# Substitutions in a minibinder against leucyl/phenylalanyl-tRNA–protein transferase

A glycine marks this site on the *Vibrio ishigakensis* leucyl/phenylalanyl-tRNA–protein transferase. Set in a β-strand among hydrophobic residues, it offers its backbone for pairing and leaves room where a side chain would otherwise stand. All structures and binding outcomes here come from computation, and none has been measured.

Target sequence: MASSWFSAGEPILWWSPAPRAVFDPKTFKPAKSLVKFQRKHRYKVSINQATERIIRLCASSRPESETWITQEMQDAYVALANQGRCHSVEVWQEDELIGGLYGVEVGAVFCGESMVSLKTNASKIALWFFAYTL

Starting minibinder, 76 residues: ESEQTRRIRKSLINTILEVNQDAEPVLYGAEVDGDFFSMAFDVRDKRSGRRYDLILMGKEDENGEADIQRFTVIRH

Computed backbone of the complex, before any changes:
């Protein structure tokens, strides 16, 4: 497994061959309480590692009356992901998928289509790392 | 602005600042229908100088907190 994790007090970065310029700590600085939480709970974050799982998890994590994402829409997002056009941020705790977000980028616009948090702060940590990719 | 809209706006601003403490969000659009919301912010990052539109959509929960379900970011 090729992976890297940063020391406590730094954002946890899922290792990727992408240039380090894409991850710019000067762009976003989360509140100290979120950094302290991450340092203590050591959630791991990855990008595009489990996009279909995130799409399915987002759809299943809400009551059917509150979800707007039908099975047909889920399948369409999975198809876009297979074309490299749908992207996800995954949040893990001890190899368990505990949250994340997914969306589609068109030009200067990113549409975060859904997000989910199964453990405290998982979606906020996903948003934090998403903000670094802007 | 209704009390519900103010409650949702405050919850969303708190989340924006928790994710990015250098954000200066300014609300410029809000729609609330039942407990569903759509709120648009003009955000300036006071550290980097970057600006973006942030549209947050979701549902107010039973505790009055905003549960964000979808978002759109438009880079300037």
């Amino acid at each position: 497994m090729a992976s890297s994790w940063f020391s406590a007090g730094e954002p946890i970065l899922w290792w990727s061959p992408a240039p380090r310029a894409v991850f710019d700590p000067k762009t976003f600085k989360p509140a100290k309480s979120l950094v302290k939480f991450q340092r203590k709970h050591r959630y791991k974050v990855s990008i595009n590692q489990a996009t279909e799982r995130i799409i399915r998890l987002c759809a299943s994590s809400r009551p059917e009356s509150e979800t707007w994402i039908t099975q047909e829409m889920q399948d369409a997002y999975v198809a876009l992901a297979n074309q490299g056009r749908c992207h996800s941020v995954e949040v893990w705790q001890e190899d368990e998928l505990i949250g994340g977000l997914y969306g589609v980028e068109v030009g200067a616009v990113f549409c975060g289509e859904s997000m989910v948090s199964l453990k405290t702060n998982a979606s906020k940590i996903a948003l934090w790392f998403f903000a670094y990719t802007l | 602005e209704s009390e519900q809209t103010r409650r949702i706006r405050k919850s969303l601003i708190n989340t924006i600042l928790e994710v990015n403490q250098d954000a200066e969000p300014v609300l410029y659009g809000a729609e609330v229908d039942g407990d569903f919301f759509s709120m648009a912010f003009d955000v300036r990052d006071k550290r980097s100088g970057r600006r973006y539109d942030l549209i947050l959509m979701g549902k107010e929960d039973e505790n009055g907190e905003a549960d964000i379900q979808r978002f759109t970011v438009i880079r300037h």

The glycine is target Gly112. The binder's fourth strand runs alongside it, with binder Phe71, Val73 and Arg75 making backbone hydrogen bonds to target Gly112, Phe110 and Ala108, respectively. The binder's first helix meets the target helix bearing Lys124, Leu127 and Trp128, and the binder loop that follows lies against target residues Phe28 to Ala31. Each trial modifies the best design so far, called the reference.

## Trial 1: Val19Lys, Gln69Met, Phe71Tyr

With Val19Lys, Gln69Met and Phe71Tyr, the design is expected to be a much weaker binder. In the reference, Val19 touches target Leu127 and Trp128, Gln69 meets target Arg62, and Phe71 fills the hydrophobic pocket around target Gly112. The variant cannot be placed reliably. A charge and a hydroxyl in greasy surroundings are plausible causes, though neither is tested alone.

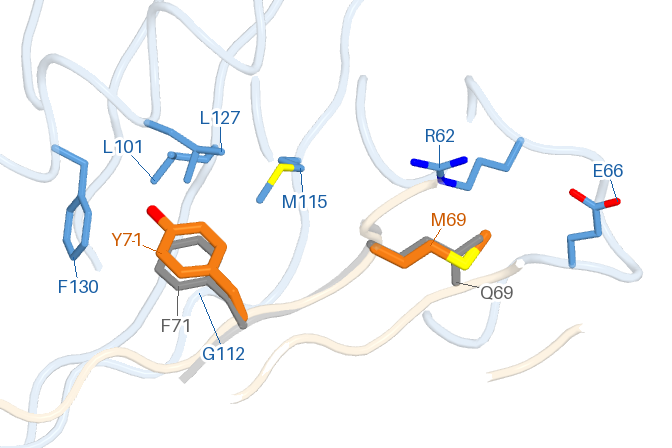
Phe71Tyr and Gln69Met are overlaid on the earlier pose near target Arg62, Gly112 and Phe130, with old side chains gray, new ones orange and target residues blue. In every panel, a dashed line is a polar contact in that particular model; some don't hold up in repeat predictions, and the text doesn't count them.

## Trial 2: Glu18Trp, Asp22Glu, Phe71Leu

Glu18Trp, Asp22Glu and Phe71Leu make binding far less likely, by the model. No dependable pose emerges. Tryptophan cannot keep the salt bridge from helix residue Glu18 to target Lys124, and leucine gives up the pocket's aromatic ring. Loop residue Asp22 only grazes target Lys29, making it a less obvious suspect.

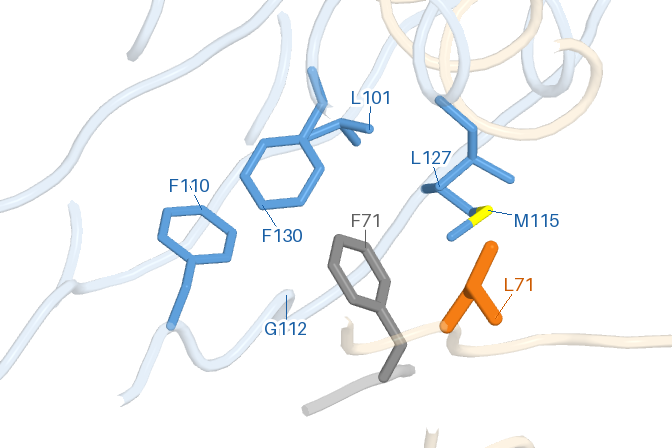
Phe71Leu is overlaid on the earlier pose among target Leu101, Phe110, Met115 and Phe130.

## Trial 3: Asn20Met, Gln69Lys, Arg70Gly

A much weaker binder is expected from Asn20Met, Gln69Lys and Arg70Gly. In the reference, Asn20 rests on target Phe28 and Gln69 on target Arg62, while Arg70 lies against target Trp68 and pairs with target Glu113. Glycine removes that side chain and may loosen the strand, but the variant's placement is too uncertain to tell.

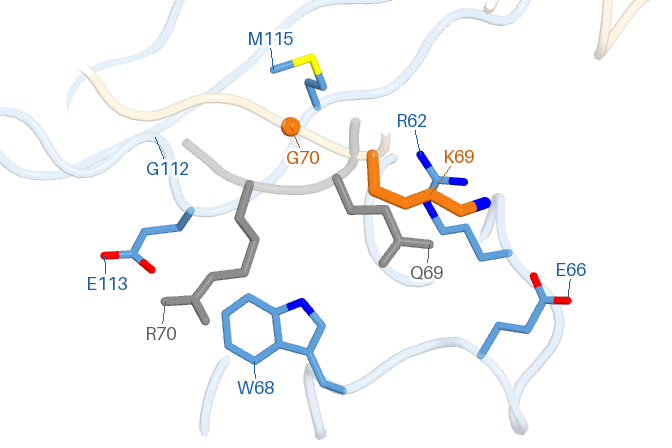
Gln69Lys and Arg70Gly are overlaid on the earlier pose near target Arg62, Trp68 and Glu113.

## Trial 4: Phe71Glu

Phe71Glu alone leaves the design far less likely to bind, by the model. The original ring contacts target Leu101, Phe110, Gly112, Met115, Leu127 and Phe130, whereas the variant finds no convincing pose. Burying a carboxylate here would probably strip away its water without supplying a countercharge.

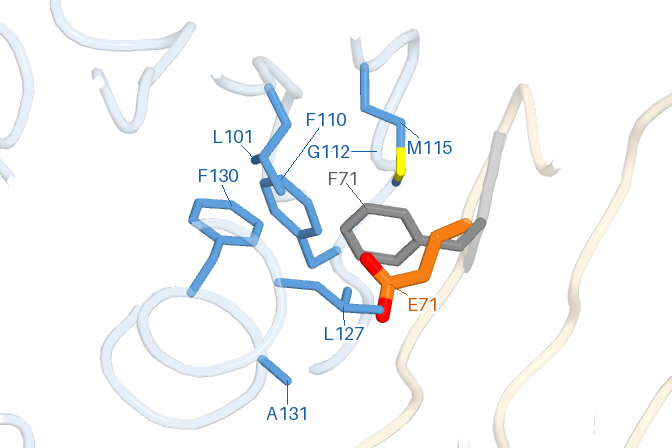
Phe71Glu is shown among target Leu101, Phe110, Met115, Leu127 and Phe130.

## Trial 5: Ile74His

After Ile74His, the model finds binding about as likely as before. Isoleucine, on the fourth strand, touches target Val109; histidine keeps that contact and adds target Ala108. Strand side chains alternate in direction, so position 74 probably faces away from the pocket, which may explain the tolerance. The starting design remains the reference.

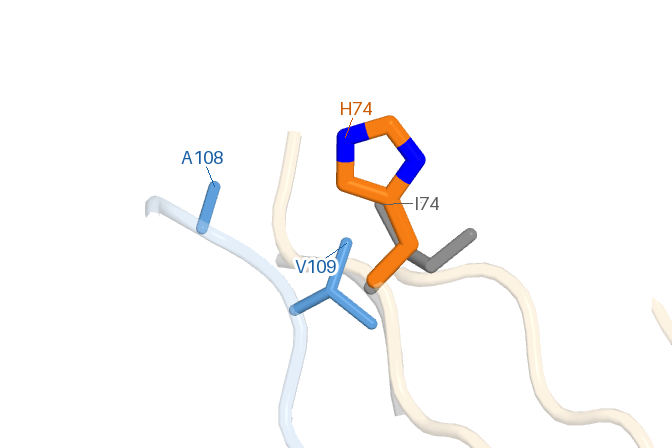
Ile74His is shown beside target Ala108 and Val109.

## Trial 6: Val19Ile

Val19Ile is expected to give a stronger binder. Both side chains reach from the first helix to target Leu127 and Trp128. Since the partners stay the same, the likely explanation is that isoleucine's extra carbon fills this hydrophobic patch more snugly. Ile19 is carried forward.

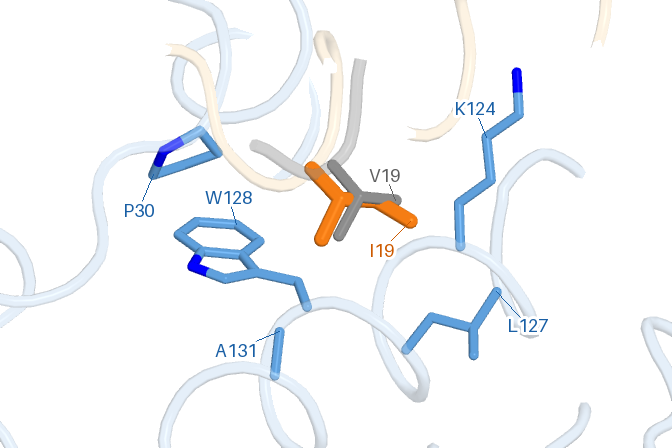
Val19Ile is shown with target Lys124, Leu127 and Trp128.

## Trial 7: Thr72Ile, Val73Tyr

Together, Thr72Ile and Val73Tyr make the design more likely to bind, by the model. Position 72 only brushes the target, before and after. Tyr73 keeps valine's backbone bond to target Phe110 and its contact with target Phe130 and Leu134, perhaps covering them more fully. Elsewhere, binder Tyr52 now meets target Phe28, and binder Arg47 hydrogen-bonds to the backbone of target Thr27. Both substitutions enter the reference and share the credit.

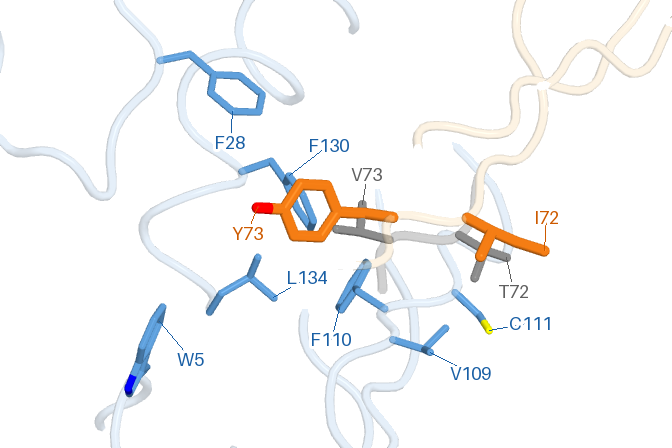
Val73Tyr and Thr72Ile are shown near target Phe28, Phe110, Phe130 and Leu134.

## Trial 8: Glu18Met, Ile72Leu, Tyr73Trp

Expected binding strength is essentially unchanged by Glu18Met, Ile72Leu and Tyr73Trp. Met18 touches target Leu34 and Lys124 but forfeits the salt bridge. Leu72 settles against target Val109 and Cys111, and Trp73 extends to target Phe28 and Ala131. Added packing may offset the lost charge pair. The reference stands.

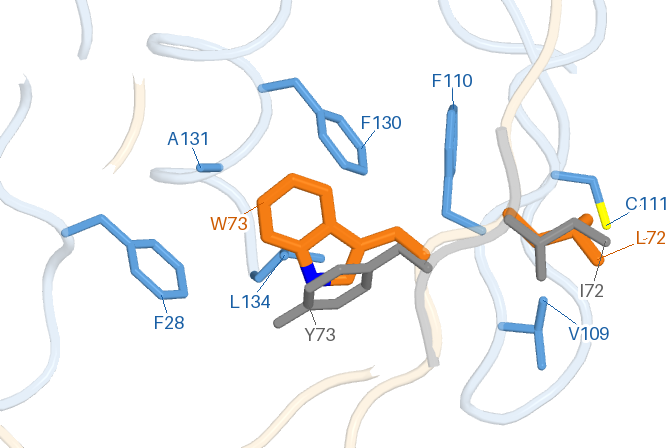
Tyr73Trp and Ile72Leu are shown with target Phe28, Val109, Cys111 and Phe130.

## Trial 9: Leu17Phe, Phe71Val

The variant with Leu17Phe and Phe71Val is expected to be a weaker binder. Helix position 17 skims target Ala31 in either form. Val71 keeps the backbone bond to target Gly112 but no longer reaches target Leu101, Phe110 or Phe130, suggesting an underfilled pocket. Binder Asp67 also loses its salt bridge to target Arg62.

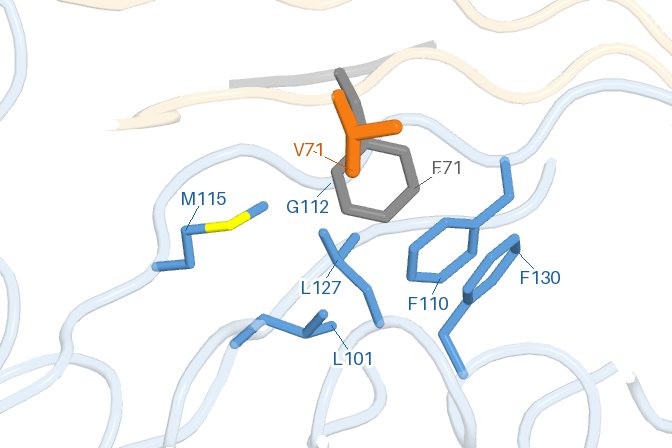
Phe71Val is shown among target Leu101, Phe110, Gly112 and Phe130.

## Trial 10: Asn20Ile, Ile74Thr

By the model, Asn20Ile with Ile74Thr is much less likely to bind. Position 20 trades target Phe28 for target Tyr132, while Thr74 still touches target Val109. Binder Glu18 and Gln21 lose their packing against target Lys124 and Lys29, respectively. Asparagine often suits the turn after a helix, so a branched replacement may distort this loop, although Thr74 could also contribute.

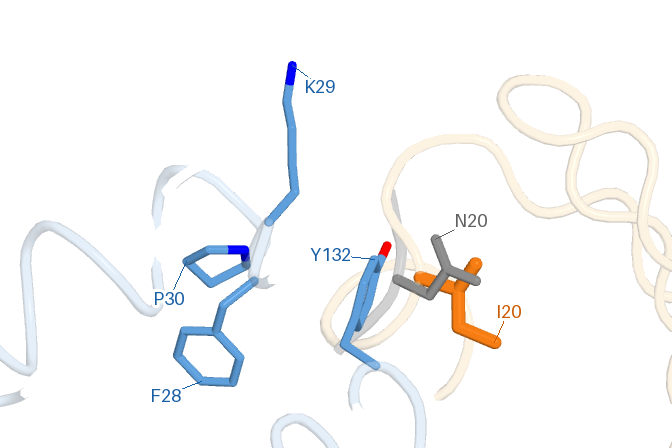
Asn20Ile is shown near target Phe28, Lys29, Pro30 and Tyr132.

## Trial 11: Leu17Lys, Asp22Asn, Phe71Leu

Combining Leu17Lys, Asp22Asn and Phe71Leu is expected to yield a far weaker binder. Lys17 makes no lasting contact, and Asn22 remains at the fringe of target Lys29. Leu71 retains target Phe110, Gly112 and Phe130 but loses target Leu101, Met115 and Leu127. Hydrophobicity without the ring's shape may be insufficient, though the accompanying charge changes complicate that reading.

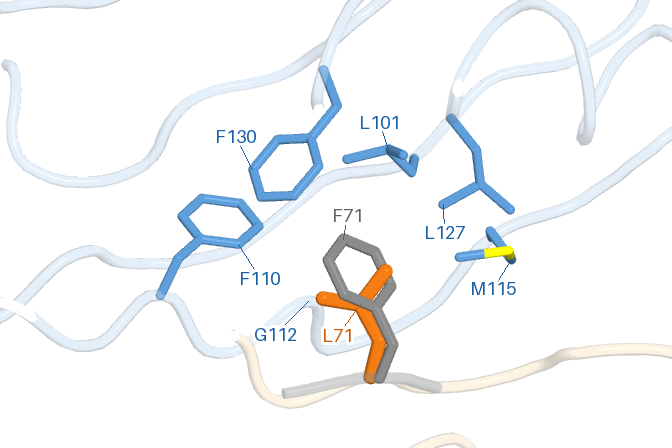
Phe71Leu is shown with target Leu101, Phe110, Met115 and Leu127.

## Trial 12: Asp22Tyr

Asp22Tyr lowers the modelled likelihood of binding. Tyrosine lies against target Lys29, which aspartate hardly reaches. However, binder Arg47 loses its bond to target Thr27 and sits near the like charge of target Lys29, while binder Tyr52 leaves target Phe28. The aspartate may help balance these positive charges, so a new contact can cost more than it brings.

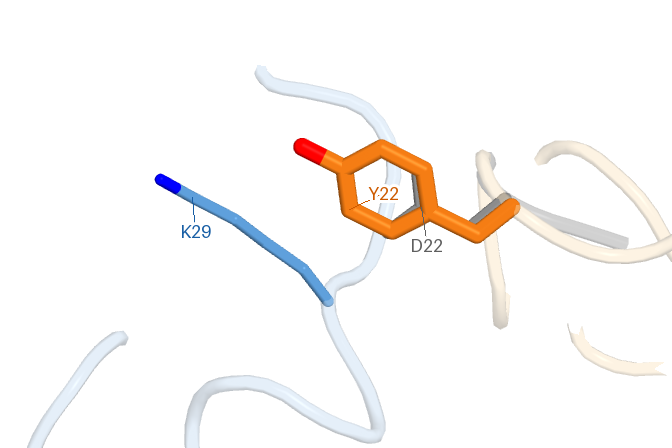
Asp22Tyr is shown beside target Lys29.

## Trial 13: Ile19Val, Tyr73Val

Ile19Val and Tyr73Val restore the starting valines, and a much weaker binder is expected. In the current reference, Ile19 reaches target Phe28, Lys124, Leu127 and Trp128; valine keeps only the leucine and tryptophan. Val73 has tyrosine's partners but offers less surface. Ile72 is still present, so it apparently cannot sustain the earlier gains alone.

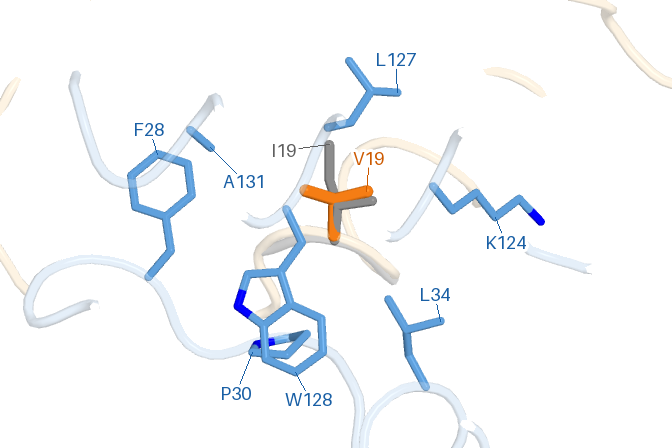
Ile19Val is shown with target Phe28, Lys124, Leu127 and Trp128.

## Trial 14: Ile19Phe, Arg47Tyr, Ser48Leu

With Ile19Phe, Arg47Tyr and Ser48Leu, the model considers binding less likely. Phe19 gains target Leu34 and Ile125 but leaves target Phe28 and Leu127, and binder Glu18 loses its salt bridge to target Lys124. Loop residues Tyr47 and Leu48 touch target Thr27 without arginine's hydrogen bond. The ring at position 19 may be too bulky to sit where isoleucine does.

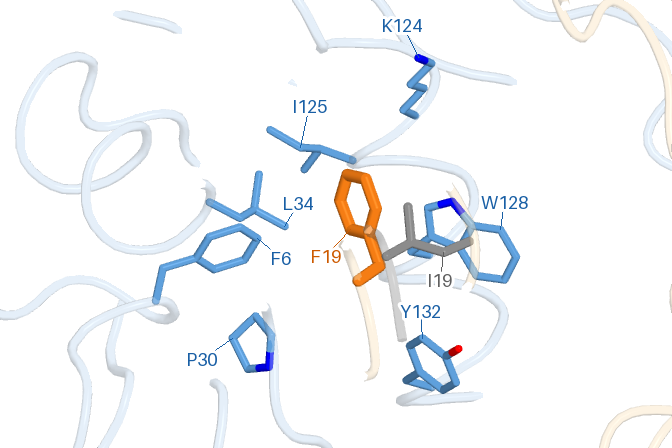
Ile19Phe is shown among target Leu34, Lys124, Ile125 and Trp128.

## Trial 15: Gln69Leu, Arg70Val

Gln69Leu and Arg70Val are expected to produce a much weaker binder. In the reference, Gln69 hydrogen-bonds to target Glu66, and Arg70 forms both a salt bridge and a hydrogen bond with target Glu113. The variant has no trustworthy pose, plausibly because hydrocarbon side chains cannot satisfy these acidic partners.

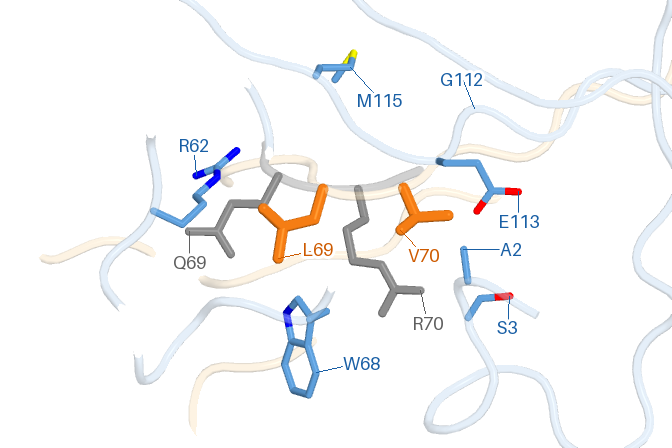
Gln69Leu and Arg70Val are shown near target Arg62, Trp68, Glu113 and Met115.

## Trial 16: Arg47Glu, Gln69Arg, Arg75Lys

Arg47Glu, Gln69Arg and Arg75Lys make binding more likely, by the model. Arg69 forms a salt bridge with target Glu66, despite lying near positive target Arg62. Glu47 lets go of target Thr27, and Lys75 keeps the backbone bond to target Ala108 but loses the salt bridge to target Glu105. Binder Tyr73 gains target Phe28. The new charge pair may outweigh the losses, but no variant isolates it. All three substitutions are carried forward.

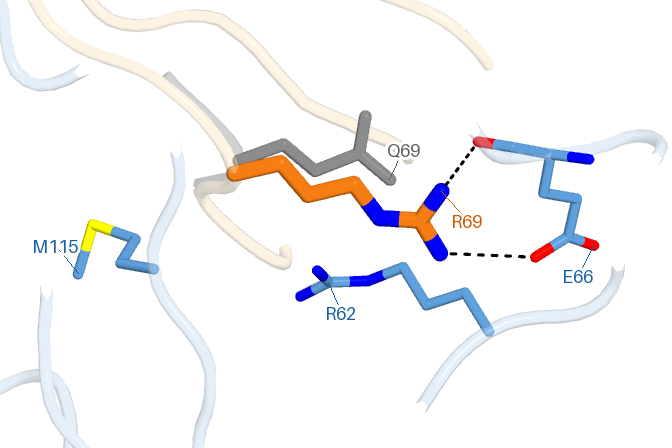
Gln69Arg is shown with target Arg62, Glu66 and Met115.

## Trial 17: Thr15Gln, Lys75Tyr

Adding Thr15Gln and Lys75Tyr is expected to give a weaker binder. Helix position 15 still touches target Lys124, and position 75 keeps its backbone bond to target Ala108. Binder Ile19 loses contact with target Lys124, but otherwise the contacts explain little. Neither substitution is kept.

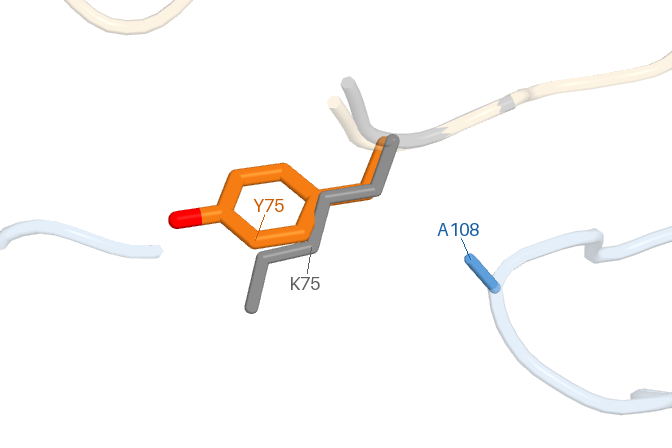
Lys75Tyr is shown beside target Ala108.

## The resulting design

The best design is the reference from trial 16, carrying Val19Ile, Arg47Glu, Gln69Arg, Thr72Ile, Val73Tyr and Arg75Lys. It is expected to be a much stronger binder than the start, and its interface is predicted with confidence.

Final sequence: ESEQTRRIRKSLINTILEINQDAEPVLYGAEVDGDFFSMAFDVRDKESGRRYDLILMGKEDENGEADIRRFIYIKH

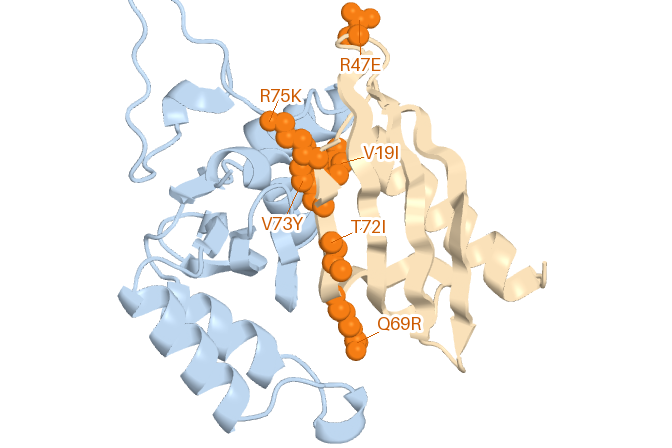
The final complex shows the target in pale blue and the binder in pale orange, with side chains that differ from the start as orange spheres.

## What this target wants from a binder

The predictions favor a binder strand that pairs with the backbone of target Ala108, Phe110, Gly112 and Met115. On that strand, Phe71 fills the central pocket, and an aromatic residue at position 73 covers target Phe130 and Leu134. Arginines at binder positions 69 and 70 complement target Glu66 and Glu113, although the evidence for them and for position 73 comes from combined substitutions.

On the binder's helix, the predictions favor a medium-sized hydrophobic residue, Ile19, against target Leu127, with Glu18 pairing with target Lys124. In the following binder loop, Asn20 and Asp22 are best retained.

The changes to avoid, by the model, are a charge at position 71 and an aromatic ring at position 22, each tested alone. Combined substitutions also warn against tyrosine or smaller side chains at 71, lysine or phenylalanine at 19, and removing the polar side chains at 69 and 70.